The starting design was a 94-residue helical minibinder that lay with its first and third helices against a putative TetR-family transcriptional regulator from Rhodospirillales.

Target sequence: MPDRVSRSEPEAPPRWRRRKDARPQEIVAAAMDVFAERGFAAARLEEVAARAGVSKGTLYLYFPSKDELFKAVIRAAILPNLEQAEALAAAAAGPSFPVLERLLRMVAHLVATTRAATIPRLVIAEAGNFPDLAAFYHREVIRRGFGVLASLLQRGIASGEFRPVAVDSTVRLIVAPLLMSAVWRTSFDGLDGEAPLDVPALVETHICNLRWVLLRDAGETTP

Starting binder sequence: SEEEEEAEEALKDLGLELQDRLEAVAEEVMDRLLAKPKISDEEAEELRKLIEEFEKESIEKVDKVGGETEDGKEFKEFLRKGAKLLLKYVKEKQ

Folding the sequences together gives this model.
């Protein structure tokens, strides 16, 4: 297997390698575009290779299947931001709600400004036909993201900051408007007569609603 | 040394050539593997021979030019990994 997956940094390229060979990142970037335009099922590796400016042979040496290529796209587009969210929540001291606000605004920005917003739509559309991909996304994205939100809710409940809400259900309800925003922006924005979704404004409304739902009113008993 | 410097330059030129050939072998093998749901034992043997002959010839060429240099060792490892990957795919389609 070529060293594209386990490559360490910093690395100087070997002298025997072409200076201008496409790096795996360029193939992954091209793949994101093809998947967004064609969907996962209809995407062809030949088209990815052409857009990346590499031969099919080169692409096969890095990514032997569409499945592995899409996992690489998810790793490149989603996981760094998820790691940042995990770090922010882990490092936070004091009230949980300001941290939750910050995370939601970070996600809103990503949904509004990046092609990564297409990924949830693509995974949802293909999960039934590609169970290995679904398992990967569930393990590496869903579980970890839900874990970040669950930890914030649990801390707020334990400290008396939040009402004693059902954690699992509330995590899902927190995520739902962001997921809908990603699906809407990548599916329906710009259709005839349809104004683009204002994702930041929607998320500010969501934060406002969460304030009403989670934060205790004066006079409420602590659980 | 002058000998090490000459070996490094020759290895660079050879590296470009053999990378092109590896890519061509990979494309031929994978195009044949993906044309059908599975391949016959006879076709699998043909593809294995193609891959193994390419690997053997390529390693011999690298050794002739500078196989003991650091770049030469890295390049041989790259070629072996590419061949191993293709052989794995042949086996999976058989």
């Amino acid at each position: 297997m070529p060293d594209r997956v386990s490559r360490s940094e910093p690395e100087a390229p070997p002298r025997w390698r072409r200076r201008k060979d496409a790096r795996p990142q360029e193939i992954v970037a091209a793949a994101m575009d093809v998947f967004a335009e064609r969907g996962f099922a209809a995407a062809r590796l030949e088209e990815v290779a052409a857009r990346a400016g590499v031969s099919k042979g080169t692409l096969y040496l890095y990514f032997p299947s569409k499945d592995e290529l899409f996992k690489a796209v998810i790793r490149a587009a989603i996981l760094p931001n998820l790691e940042q969210a995990e770090a922010l929540a882990a490092a936070a001291a004091g009230p949980s709600f300001p941290v939750l606000e910050r995370l939601l605004r970070m996600v809103a920005h990503l949904v509004a400004t990046t092609r990564a917003a297409t990924i949830p739509r693509l995974v949802i559309a293909e999960a039934g036909n590609f169970p290995d991909l679904a398992a990967f996304y569930h393990r590496e994205v869903i579980r970890r993201g839900f874990g970040v939100l669950a930890s914030l809710l649990q801390r707020g409940i334990a400290s008396g900051e939040f009402r004693p809400v059902a954690v699992d259900s509330t995590v899902r309800l927190i995520v739902a408007p962001l997921l809908m925003s990603a699906v809407w922006r990548t599916s329906f924005d710009g259709l005839d007569g349809e104004a683009p979704l204002d994702v930041p404004a929607l998320v500010e409304t969501h934060i406002c609603n969460l304030r009403w739902v989670l934060l205790r009113d004066a006079g409420e008993t602590t659980p | 040394s002058e000998e090490e410097e000459e070996a490094e330059e020759a290895l660079k030129d050879l590296g470009l050539e053999l990378q092109d050939r590896l890519e061509a072998v990979a494309e031929e093998v994978m195009d044949r593997l993906l044309a059908k749901p599975k391949i016959s034992d006879e076709e699998a043997e043909e593809l294995r021979k193609l891959i193994e002959e390419f690997e053997k010839e390529s390693i011999e060429k690298v050794d002739k030019v500078g196989g003991e240099t650091e770049d030469g060792k890295e390049f041989k490892e790259f070629l072996r990994k590419g061949a191993k990957l293709l052989l794995k795919y042949v086996k999976e389609k058989q």

All structures and binding outcomes here were computed, and none was measured in an assay.

The binder's Gln19, Asp71, Phe75 and Phe78 gathered around the target's Trp16, while its Leu22, Ala26 and Leu85 met the target's Leu61. Acidic side chains along helix 1 formed salt bridges with the target's Arg15, Arg18 and Lys56. Each variant was made from the best design so far and compared with it.

The first variant combined A26V and D31H in helix 1, and predicted binding was weaker. The binder's Ala26 had rested against the target's Gly57 and Leu61, and its Asp31 had paired with the target's Lys56. The variant could not be placed reliably on the target. Crowding by valine or loss of the negative charge could be responsible, but the swaps were not tested apart.

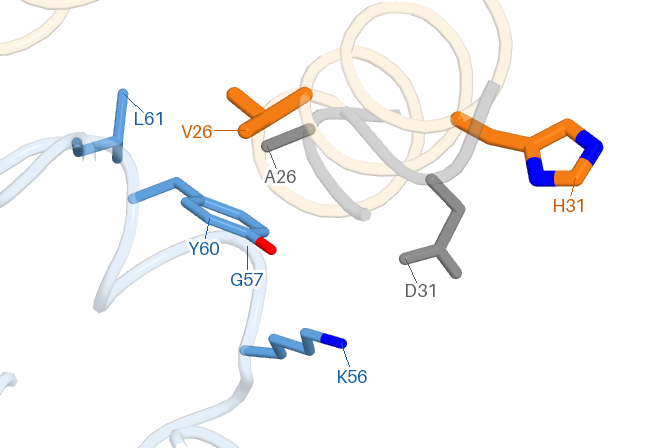
A26V and D31H near the target's Lys56, Gly57, Tyr60 and Leu61, with old side chains in gray, new ones in orange and target residues in blue. Each close-up shows one of several predicted models, with close polar atoms joined by dashes; the text goes by what most predictions agree on, which may be fewer bonds.

K12Q, also in helix 1, made predicted binding stronger. Lysine had only grazed the target's Arg15 and Trp16, whereas glutamine lay against Pro14 and Arg15 and hydrogen-bonded to the arginine, including its backbone. A neutral amide probably suited this basic stretch better than another positive charge. The binder also shifted: its Asp13 replaced its Glu8 as the salt-bridge partner of the target's Arg15, and its Leu16 moved from the target's Arg18 onto Arg15 and Trp16. This variant became the best design so far.

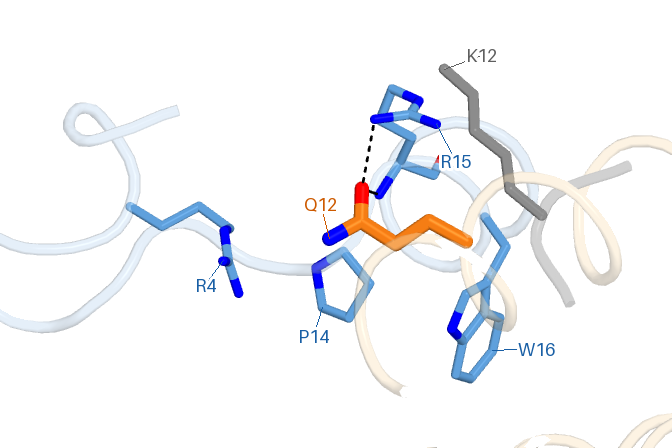
K12Q beside the target's Pro14, Arg15 and Trp16.

With Q19E, predicted binding weakened. The binder's Gln19 had hydrogen-bonded to the backbone of the target's Trp16 and leaned on Trp16 and Lys20. Glutamate gave up these contacts for a salt bridge with the target's Arg19. It cannot donate a hydrogen bond as glutamine can, and the new charge pair apparently did not make up for the lost hold on the tryptophan.

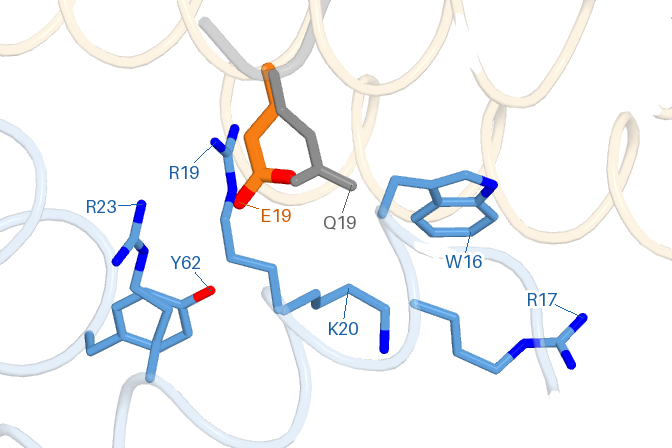
Q19E among the target's Trp16, Arg19 and Lys20.

L34A, farther along helix 1, also gave weaker predicted binding. The binder's leucine had lain against the target's Lys56, and alanine kept no consistent contact. A lysine's long hydrocarbon stem offers a nonpolar surface, which a lone methyl group was probably too short to reach.

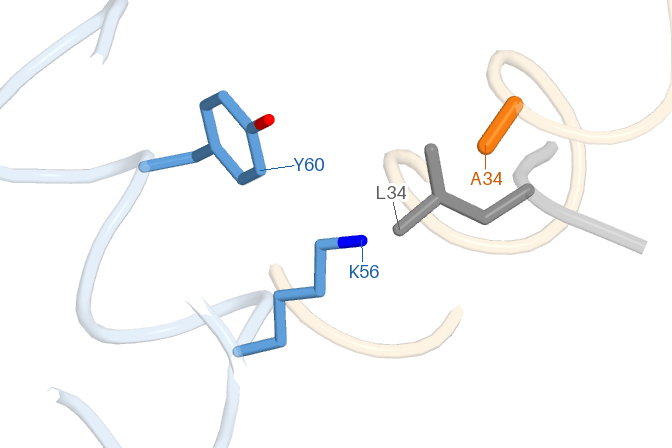
L34A near the target's Lys56 and Tyr60.

After L16K, predicted binding was far weaker. The binder's Leu16 had nestled against the target's Arg15, Trp16 and Arg19, and the lysine variant had no dependable bound position. The likely cause was trading a nonpolar contact for a positive charge next to the arginines.

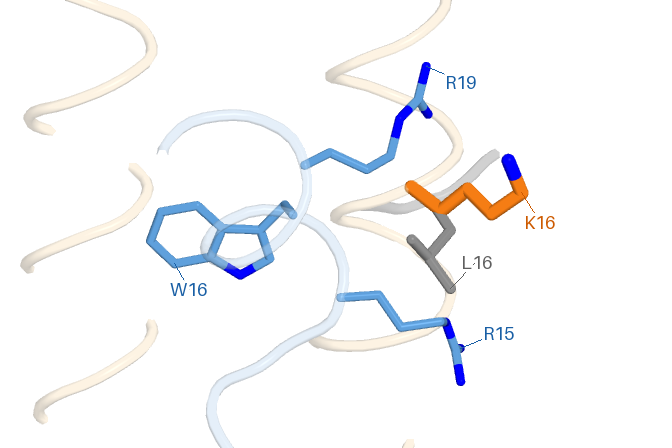
L16K beside the target's Arg15, Trp16 and Arg19.

Pairing G15L in helix 1 with F78Y in helix 3 strengthened predicted binding. The binder's Gly15 had scarcely reached the target's Trp16, and leucine now rested on it. Tyrosine kept the phenylalanine's contacts with the target's Lys20 and Tyr62, reached Trp16 as well, and hydrogen-bonded to Tyr62. Nearby, the binder's Gln12 gave up some contact with the target's Arg15 and gained a hydrogen bond to the Trp16 backbone. Better cover for the tryptophan and the added hydroxyl were both plausible benefits, though neither swap was tried alone. Both were carried forward.

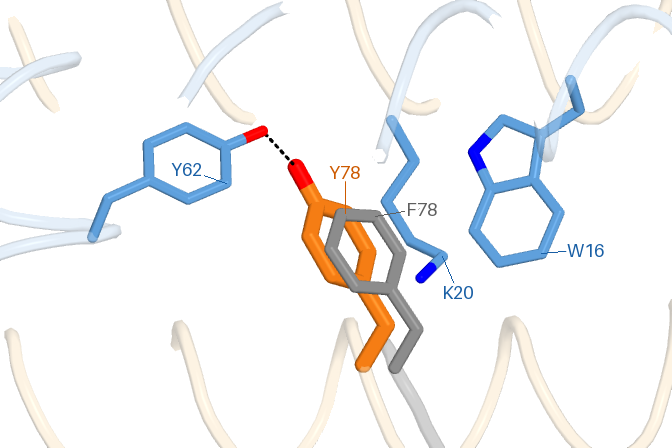
F78Y, one of this variant's two swaps, with the target's Trp16, Lys20 and Tyr62.

Predicted binding was stronger with L85R in helix 3. By this stage the binder's Leu85 only brushed the target's Tyr60 and Leu61. Arginine lay along Leu61 and hydrogen-bonded to the backbone of Leu61 and Tyr62. Its length and its hydrogen-bond donors probably let it reach backbone carbonyls that leucine could not use. The swap joined the best design so far.

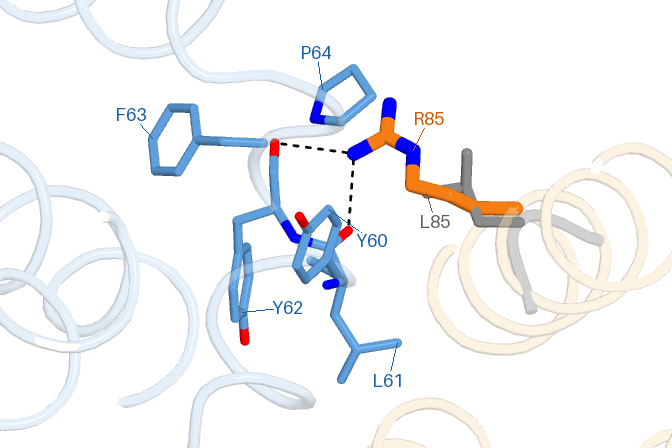
L85R against the target's Tyr60, Leu61 and Tyr62.

Y78R led to weaker predicted binding. Arginine still touched the target's Trp16 and Lys20, but it lost the tyrosine's packing and hydrogen bond with the target's Tyr62 and brought a positive charge close to Lys20. Both the lost contact and the repulsion probably counted against it, and the binder kept Tyr78.

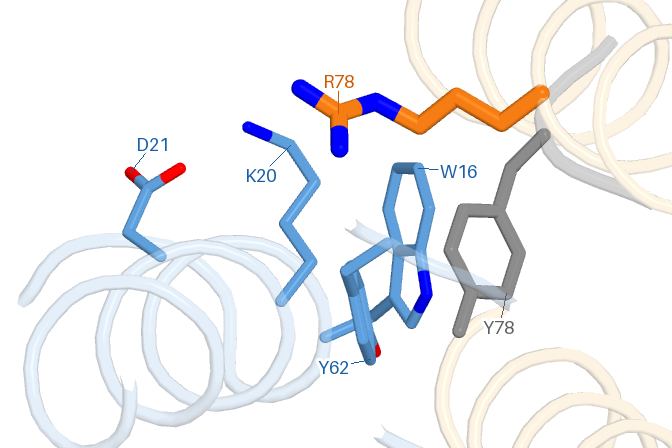
Y78R among the target's Trp16, Lys20 and Tyr62.

D71S in helix 3 left predicted binding about the same. The binder's aspartate had touched the target's Pro14 and formed a salt bridge with Arg17, while serine merely skimmed Pro14 and Trp16. That bridge seemed to add little, perhaps because water competes well for such charge pairs. Asp71 stayed.

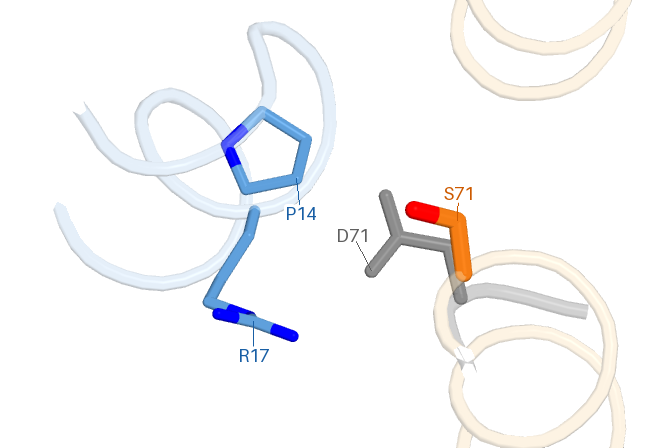
D71S near the target's Pro14 and Arg17.

L22K in helix 1 made predicted binding much weaker. The binder's leucine had sat against the target's Leu61, which lysine hardly reached. The binder's Gln19 also lost its hold on the target's Trp16, and its Gln12 came off the target's Pro14. Putting a charge into a leucine-to-leucine contact seemed to unsettle the interface well beyond the swapped position.

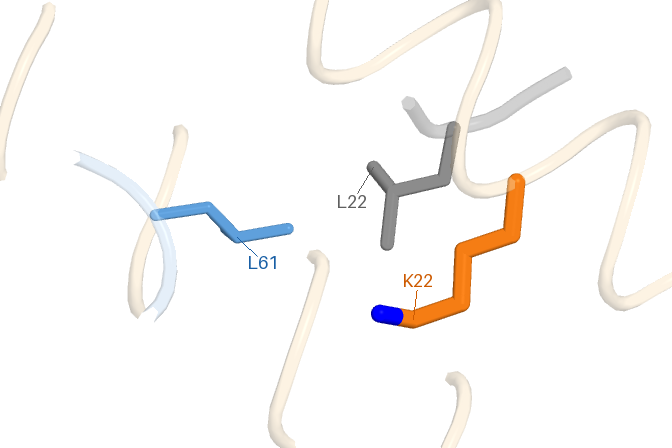
L22K opposite the target's Leu61.

For E23F, at the next position, predicted binding was far weaker too. The binder's Glu23 had formed a salt bridge with the target's Arg23 and rested on Thr58. Phenylalanine touched Thr58 and Leu61 but could not pair with the arginine, and the binder's Gln19 lost its hydrogen bond to the target's Trp16. Extra nonpolar contact was apparently a poor substitute for the negative charge.

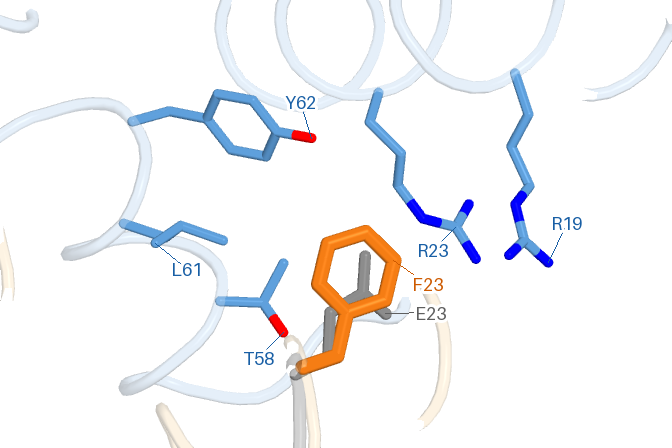
E23F with the target's Arg23, Thr58 and Leu61.

A variant carrying L15W and L34A had weaker predicted binding. Tryptophan rested on the target's Trp16 as leucine had, although the binder's Tyr78 lost touch with that residue. Alanine again gave up the contact with the target's Lys56. Since L34A alone had weakened the prediction in an earlier design, it might explain this result, leaving the effect of L15W uncertain.

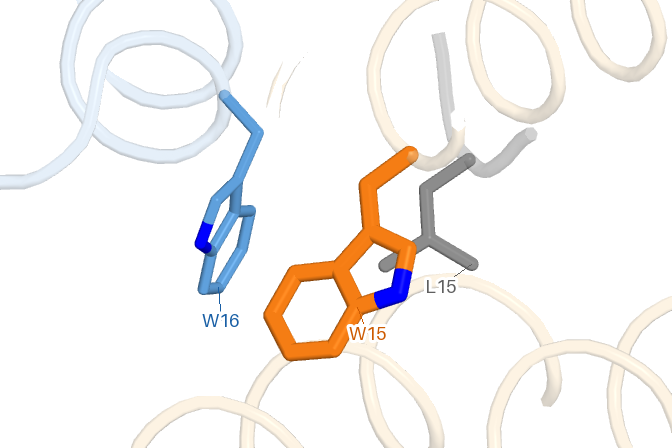
L15W, one of this variant's two swaps, beside the target's Trp16.

L15Y on its own brought no real change in predicted binding. Tyrosine also lay on the target's Trp16, while the binder lost the hydrogen bond from its Gln19 to that residue and the contact between its Asp71 and the target's Pro14. The position seemed to tolerate a ring without profiting from it, and Leu15 was retained.

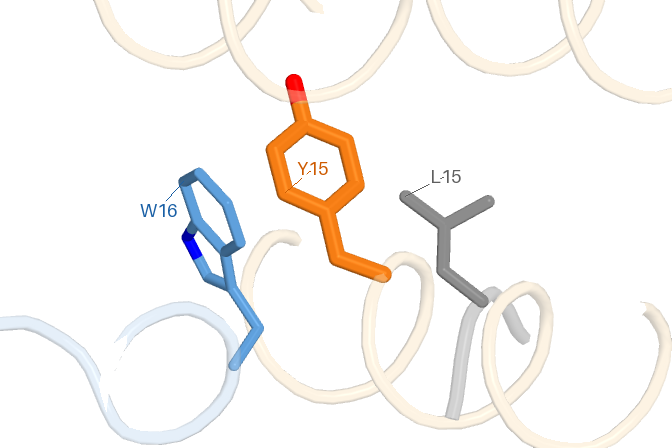
L15Y beside the target's Trp16.

Predicted binding became far weaker with E23R. The swap reversed the charge that had paired with the target's Arg23, and no trustworthy placement of the binder emerged. Repulsion from that arginine and the nearby Arg19 and Lys20 of the target was a likely reason.

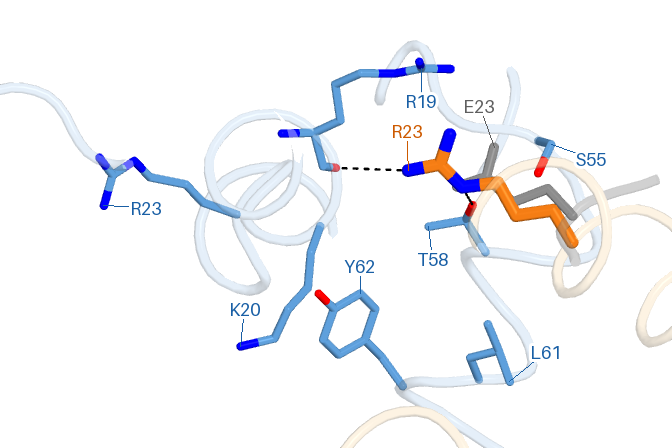
E23R near the target's Arg19, Lys20, Arg23 and Thr58.

E23V likewise gave much weaker predicted binding. Valine touched the target's Asp21 and Gly57 in place of Arg23 and Thr58. The binder's Asp20 ended up close to the like-charged Asp21 of the target, and its Gln12 lost contact with the target's Pro14 and Trp16 backbone. Aromatic, basic and small branched replacements had all fared badly, which suggested that the glutamate's charge and reach helped hold helix 1 in position.

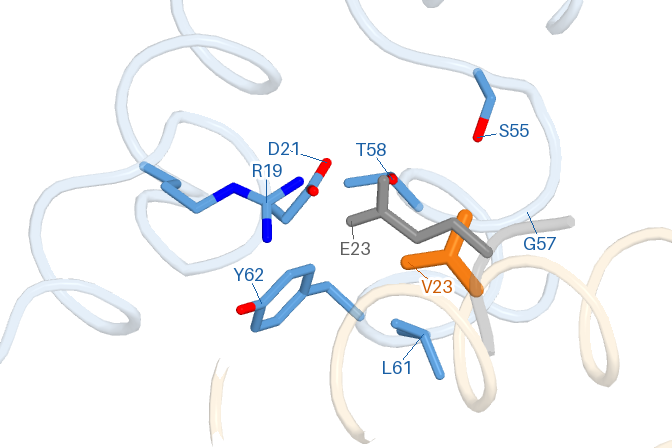
E23V with the target's Asp21, Gly57 and Thr58.

With D20E in helix 1, predicted binding was essentially unchanged. The binder's aspartate had formed a salt bridge with the target's Arg19, and the longer glutamate found no lasting partner. That particular bridge appeared dispensable, at least while the negative charge remained. The swap was not adopted.

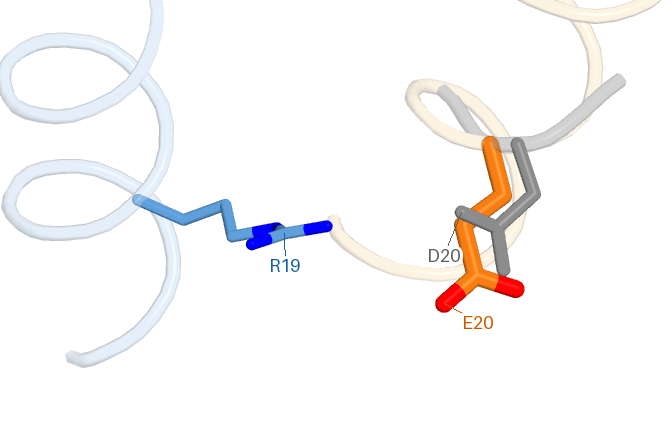
D20E near the target's Arg19.

G82V in helix 3 weakened predicted binding. The binder's glycine had made only glancing contact with the target's Leu61. Valine pressed against it, but the binder's Arg85 lost its own packing on Leu61 and its hydrogen bond to the target's Tyr62 backbone. The added bulk may have displaced a more useful neighbor, so Gly82 remained.

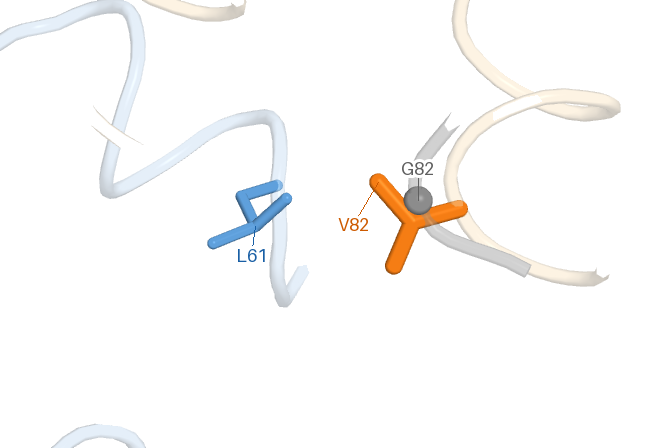
G82V beside the target's Leu61.

The best design overall carried K12Q, G15L, F78Y and L85R. Its predicted binding was far stronger than that of the starting design, and its interface was modelled with confidence.

Final binder sequence: SEEEEEAEEALQDLLLELQDRLEAVAEEVMDRLLAKPKISDEEAEELRKLIEEFEKESIEKVDKVGGETEDGKEFKEYLRKGAKRLLKYVKEKQ

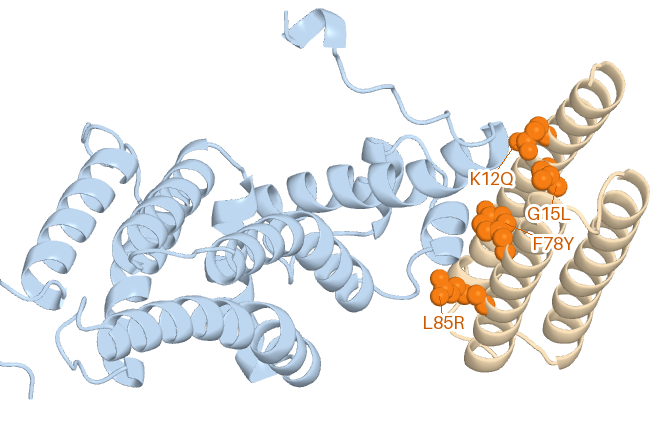
The whole final complex, with the target in pale blue, the binder in pale orange and the side chains that differ from the start as orange spheres.

Taken together, the predictions favored a binder that gripped the target at both Trp16 and Leu61. Around the target's Trp16, they favored neutral amides at binder positions 12 and 19 for hydrogen bonding and leucine at 16 for packing. They also favored the combination of leucine at 15, where tyrosine served about as well, with tyrosine at 78 reaching across to the target's Tyr62. Around the target's Leu61, the preferred binder had leucine at 22, glycine left in place at 82, and arginine at 85 to bond with the target's backbone. It also kept glutamate at 23 facing the target's Arg23 and leucine at 34 against the target's Lys56, whereas the salt bridges from binder positions 20 and 71 seemed to matter little.

The predictions disfavored positive charge at binder positions 16, 22, 23 and 78, every tested replacement of Glu23, an acid at 19, a shortened side chain at 34 and added bulk at 82. On this basic target, they favored arginine where it could reach the backbone, and disfavored it beside the target's own lysines and arginines.